The target, a bacterial cyclase (possibly a single domain): MNTLIIVKMTKVNYDDWKLKFDEDSEVQSKMMRNTVVGKVDENTAMIFTEVFNPELVQEFMNSDNFKEMENNLGLSHEVYAVEKHS

The starting design, a 65-residue minibinder: SIKILEDDDKYLVFVLPAENEDGVLIYKEGDSVIAYDPETGILYVKIPKHKIPPSLIEIAKKLAQ

The site centred on the target's strands, including Leu4, Ile6, Val36, Val40, Met46, Phe48 and Tyr80, and extended to helical Lys18 and both chain ends. All structures and binding changes came from computer prediction, not experiment. Each variant was built on, and compared with, the current lead, meaning the best design so far.

The first variant combined Glu19 to Gln with Ser55 to Ile. Glu19 had formed a salt bridge with target Lys18 and a backbone hydrogen bond with Val37, while Ser55 had grazed target Tyr80. Predicted binding was far weaker, with no reliable complex. Losing the charge pair may explain it, but the mutations were not separated.

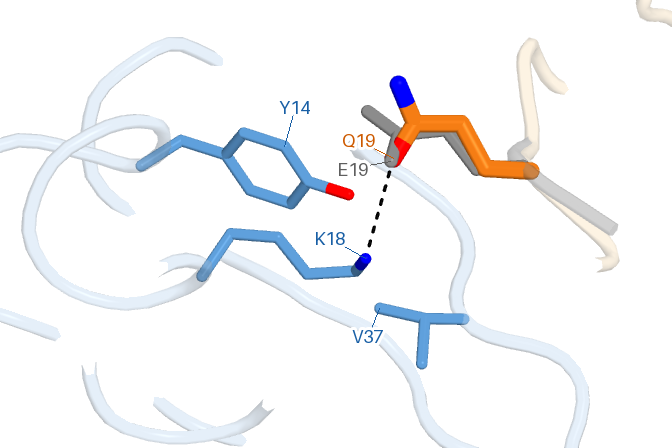
Glu19 to Gln by target Tyr14, Lys18 and Val37, with the old side chain gray, the new orange and the target's residues blue. Only one of the repeated predictions is pictured each time, with dashes for its possible hydrogen bonds; the description keeps to bonds found in a majority of the models.

Leu25 to Tyr enlarged a strand residue that had brushed target Val36. Predicted affinity was lower. The tyrosine lay against target Met1, Asn34 and Val36, so added contact did not mean a better fit.

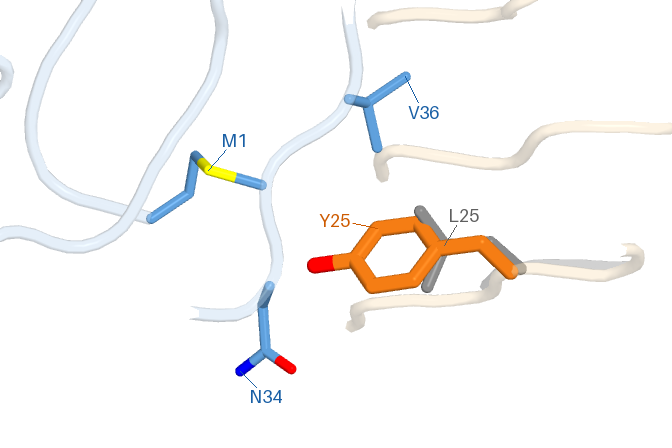
Leu25 to Tyr by target Met1, Asn34 and Val36.

Lys51 to Met came with Ile59 to Arg. Loop residue Lys51 had touched target Glu83 and His85, and helical Ile59 target Ile6 and Tyr80. Predicted binding was stronger, making this the current lead. Met51 kept a backbone bond to target Glu83 and added nonpolar contact with Val82. Arg59 paired with target Glu78, though close to the like-charged Lys8. Either mutation could have been responsible.

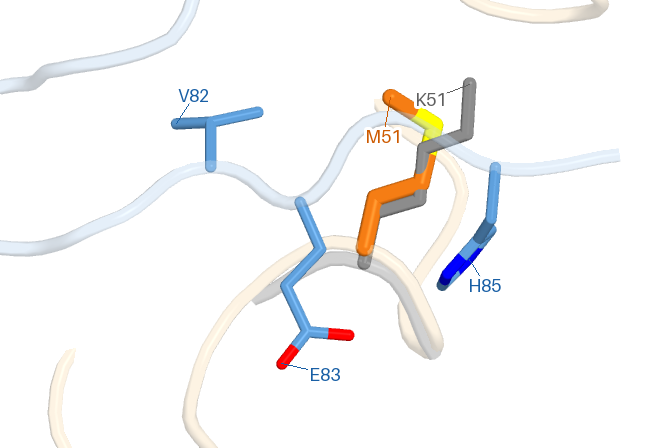
Lys51 to Met by target Val82, Glu83 and His85.

Leu56 to Gln changed a helix residue that had rested on target Leu4 and Tyr80. The predicted loss was large, and no dependable pose remained. A polar amide probably suited this hydrophobic patch poorly.

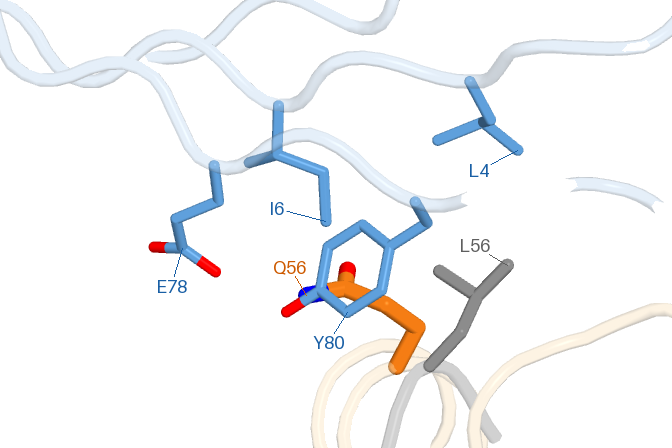
Leu56 to Gln, overlaid on the earlier pose, by target Leu4, Ile6, Glu78 and Tyr80.

Asp9 to Gly was paired with Met51 to Lys. Asp9 had no consistent contact, whereas Met51 had met target Val82 and Glu83. By the model, this variant was much less likely to bind and could not be placed reliably. Lost methionine packing or a loop loosened by glycine could be why.

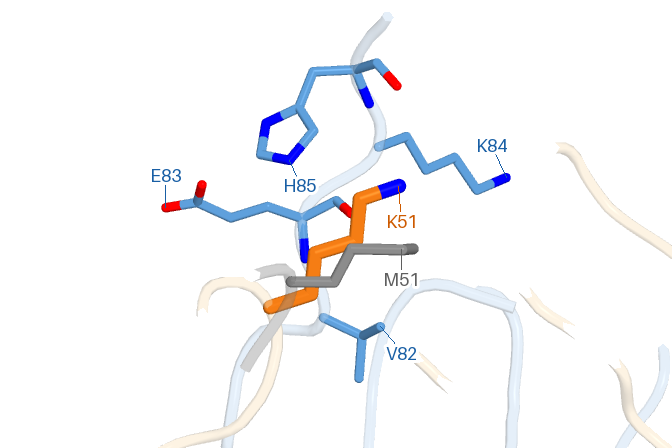
Met51 to Lys, overlaid on the earlier pose, by target Val82 through His85.

Glu19 to Asp, also with Met51 to Lys, altered the partners of target Lys18 and Val82 respectively. Predicted affinity was far lower, without a credible complex. The shared return to lysine cast suspicion on position 51, though aspartate's shorter reach may have contributed.

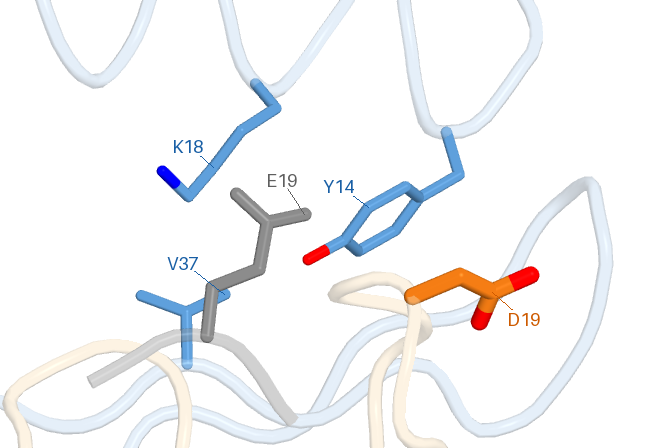
Glu19 to Asp, overlaid on the earlier pose, by target Tyr14, Lys18 and Val37.

Leu43 to Tyr accompanied Ile52 to Val. Strand residue Leu43 had covered target Val36 and Phe48, and loop residue Ile52 target Val82. A large predicted loss followed, leaving the pose uncertain. Tyrosine may have crowded one patch, or valine underfilled the other.

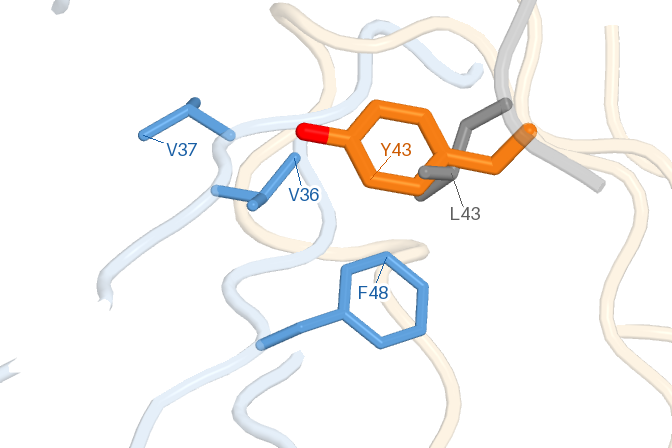
Leu43 to Tyr, overlaid on the earlier pose, by target Val36, Val37 and Phe48.

Ile2 to Val and Leu56 to Tyr trimmed the residue on target Val40 and enlarged the one on Leu4 and Tyr80. Predicted binding was much weaker, with no settled arrangement. The ring was possibly too bulky, but its effect was not isolated.

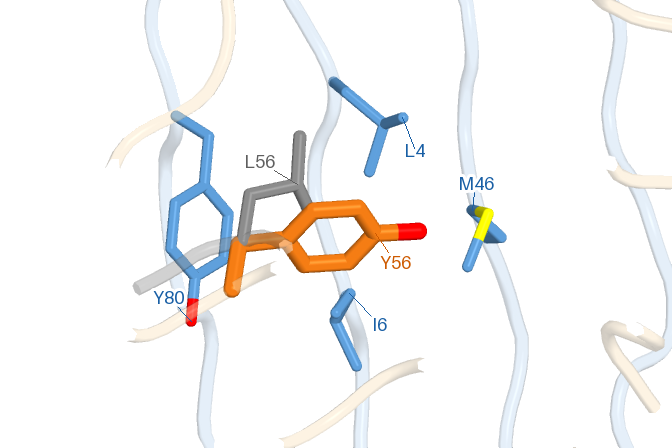
Leu56 to Tyr, overlaid on the earlier pose, by target Leu4, Ile6, Met46 and Tyr80.

Ile34 to Arg replaced a strand residue lying against target Met1. The model rated binding far less likely and found no convincing pose. A long, charged side chain presumably could not replace compact nonpolar packing.

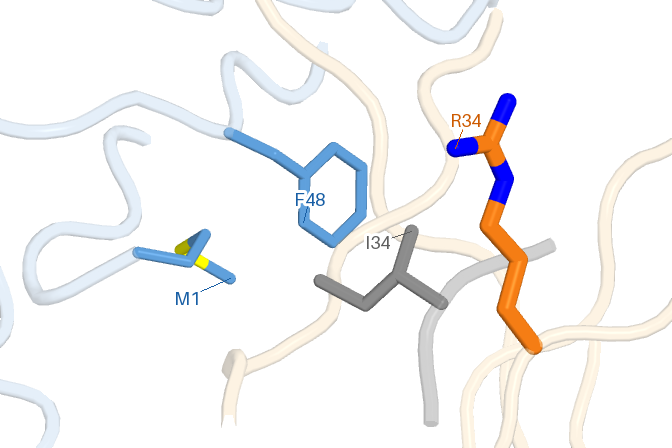
Ile34 to Arg, overlaid on the earlier pose, by target Met1 and Phe48.

Glu29 to Ser shortened a strand residue that had formed a salt bridge with target Lys84. Predicted affinity was much lower. Serine hardly reached the lysine, suggesting that glutamate's length, charge or both mattered.

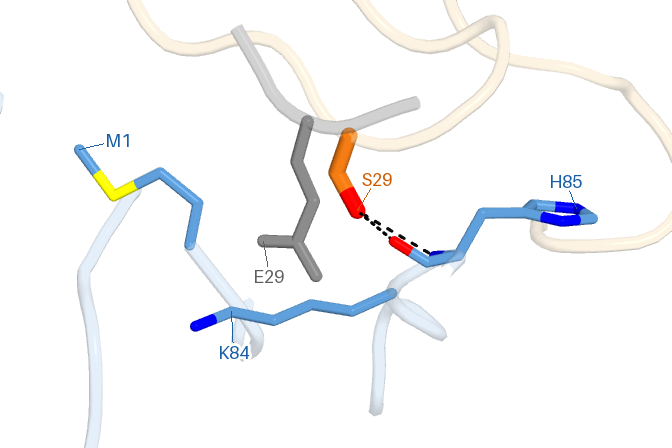
Glu29 to Ser by target Met1, Lys84 and His85.

Leu16 to Phe was combined with Glu19 to Gln on the same strand. Leu16 had sat on target Gly38, Met46 and Phe48, and Glu19 had paired with target Lys18. The predicted loss was large, with no trustworthy complex. Both Gln19 variants had now fared alike, implicating the charge, although phenylalanine may also have been too big.

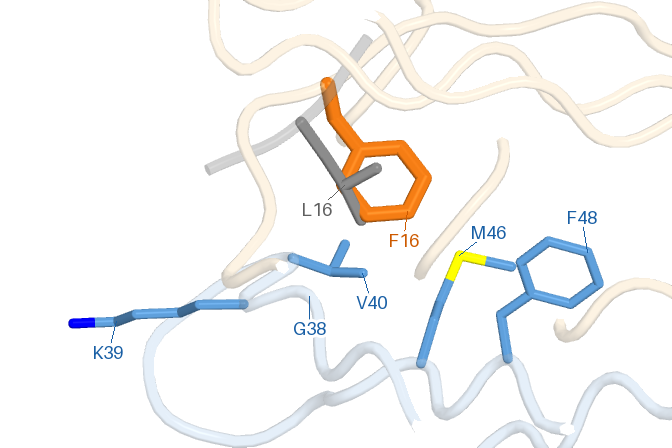
Leu16 to Phe by target Gly38, Lys39, Val40, Met46 and Phe48.

Ser32 to Met came with Arg59 to Glu. Strand residue Ser32 had lacked a steady partner, while Arg59 had touched target Ile6 and Glu78, near Lys8. Predicted affinity was higher, and both mutations entered the current lead. Met32 reached target Val82, and Glu59 stayed on target Ile6 while forming a salt bridge with Lys8. Extra packing, relief of charge repulsion or both plausibly helped.

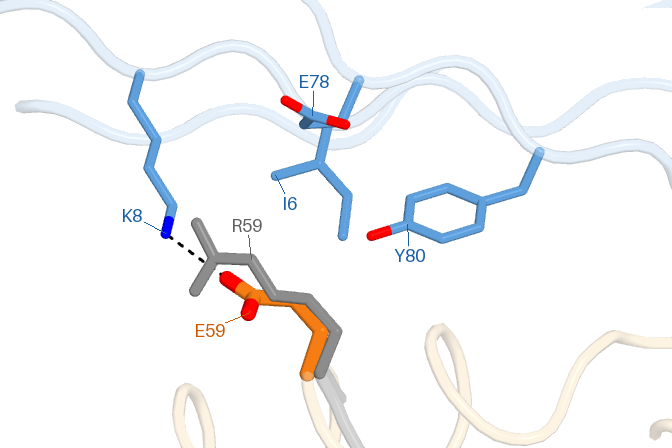
Arg59 to Glu by target Ile6, Lys8, Glu78 and Tyr80.

His50 to Tyr changed a loop residue that had skimmed target Glu83 and His85. Predicted binding was essentially unchanged, so histidine stayed. Tyrosine touched target Ser86, a terminal residue perhaps too mobile to offer much.

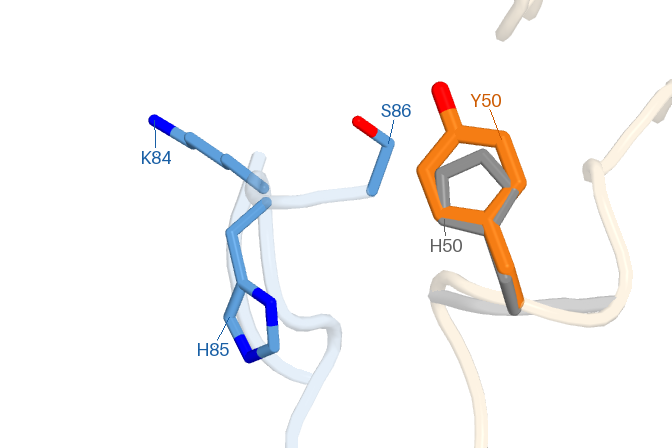
His50 to Tyr by target Lys84, His85 and Ser86.

Leu16 to Ile and Met32 to Ser altered the residue on target Gly38, Met46 and Phe48 and one on Val82. The result was a predicted loss. Ile16 kept those neighbours and added target Lys39 and Val40, whereas Ser32 lost its contact, making the missing methionine the likelier cause.

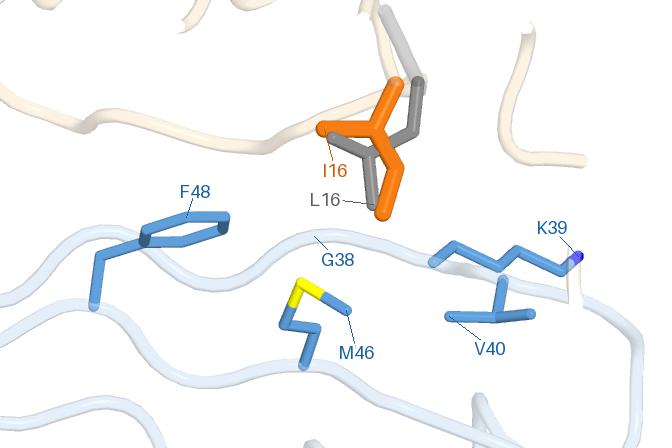
Leu16 to Ile by target Gly38, Lys39, Val40, Met46 and Phe48.

Ser55 to Leu and Leu56 to Tyr enlarged adjacent helix residues, the first just reaching target Tyr80, the second seated on Leu4 and Tyr80. Predicted binding was far weaker, and the pose was unresolved. This again suggested that position 56 lacked room for tyrosine, without clearing Leu55.

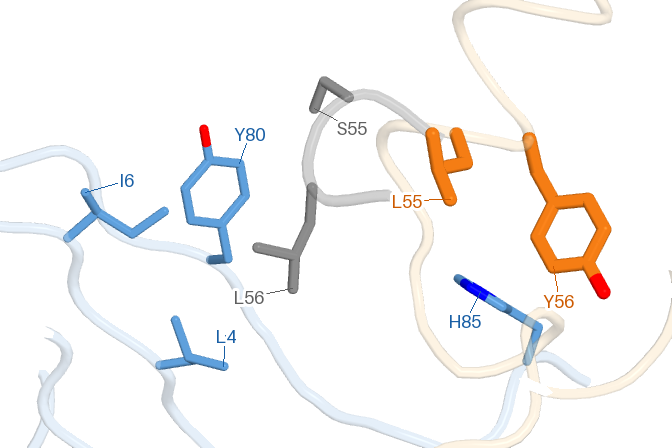
Ser55 to Leu and Leu56 to Tyr, overlaid on the earlier pose, by target Leu4, Ile6, Tyr80 and His85.

Phe14 to Ile accompanied Glu19 to Asp. Phe14 had covered target Met46 and Phe48, and Glu19 had bonded with target Tyr14, Lys18 and Val37. Predicted affinity was lower. Ile14 only grazed target Met46, and binder Leu16 lost target Phe48. Asp19 kept its hydrogen bonds but not the salt bridge, so either shorter side chain may have cost something.

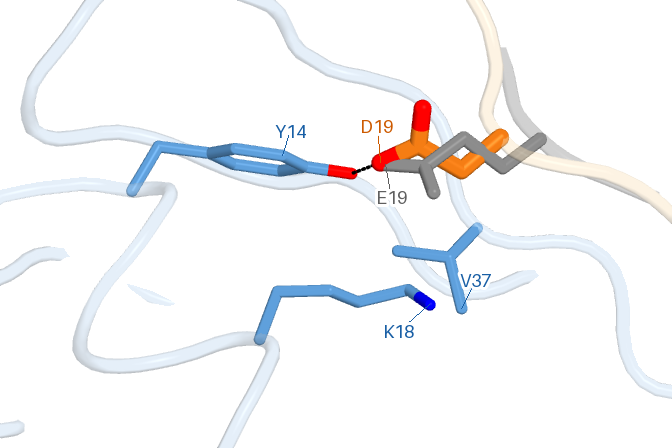
Glu19 to Asp by target Tyr14, Lys18 and Val37.

Phe14 to Glu and Ile52 to Met replaced the ring on target Met46 and Phe48 and a side chain on Val82. Binding was much less likely, by the model, with no clear placement. Burying a carboxylate in a hydrophobic patch seemed the likelier problem, though Met52 was not tested alone.

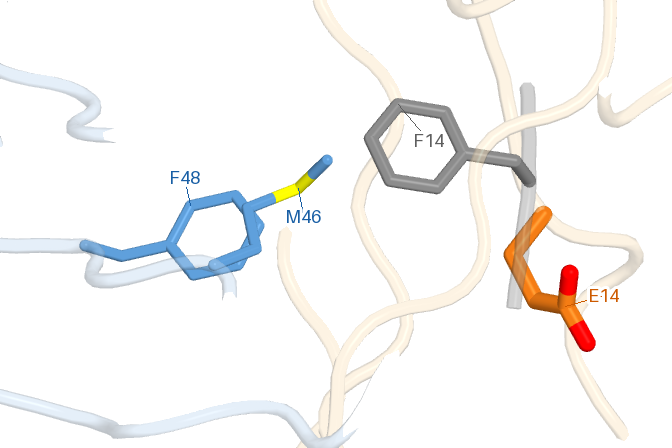
Phe14 to Glu, overlaid on the earlier pose, by target Met46 and Phe48.

Ile2 to Met changed a loop residue that had touched target Val40 and Met46. It gave a predicted gain and became the current lead. Met2 lay against target Val40 and made a backbone hydrogen bond with it. Elsewhere, binder Pro53 gained target Tyr80, while binder Leu16 and Glu19 lost target Phe48 and Tyr14 respectively. The unbranched side chain may have let the terminus settle, but these mixed changes gave no clear explanation.

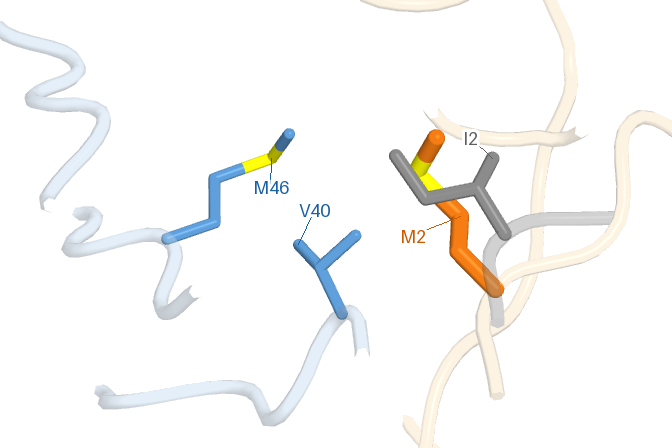
Ile2 to Met by target Val40 and Met46.

That variant was the best overall, carrying Ile2 to Met, Ser32 to Met, Lys51 to Met and Ile59 to Glu. Its interface was confidently modelled, and its predicted binding was far stronger than the starting design's.

Its sequence: SMKILEDDDKYLVFVLPAENEDGVLIYKEGDMVIAYDPETGILYVKIPKHMIPPSLIEEAKKLAQ

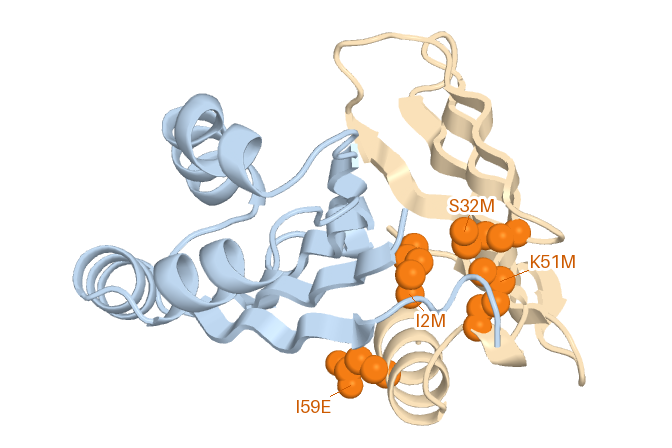
The final complex, with the target pale blue, the binder pale orange and side chains that differ from the start as orange spheres.

For this target, the predictions favored closely fitted hydrophobic side chains: binder Phe14, Leu16, Leu43 and Val45 over the patch around target Met46 and Phe48, Leu56 on target Leu4 and Tyr80, and Ile34 on target Met1. They also favored binder Met2 at target Val40, and Met32 and Met51 alongside Ile52 at target Val82, although those two methionines were only tested in paired mutations. Backbone bonds to target Val37, Lys39, Val40 and Glu83 aligned the chains.

Around that core, the preferred designs had glutamates at binder positions 19, 29 and 59, facing target Lys18, Lys84 and Lys8. The predictions argued against shortening or neutralizing Glu19 or Glu29, against polar or charged residues at 34, 56 and probably 14, and, more tentatively, against aromatic rings in place of the leucines at 16, 25, 43 and 56.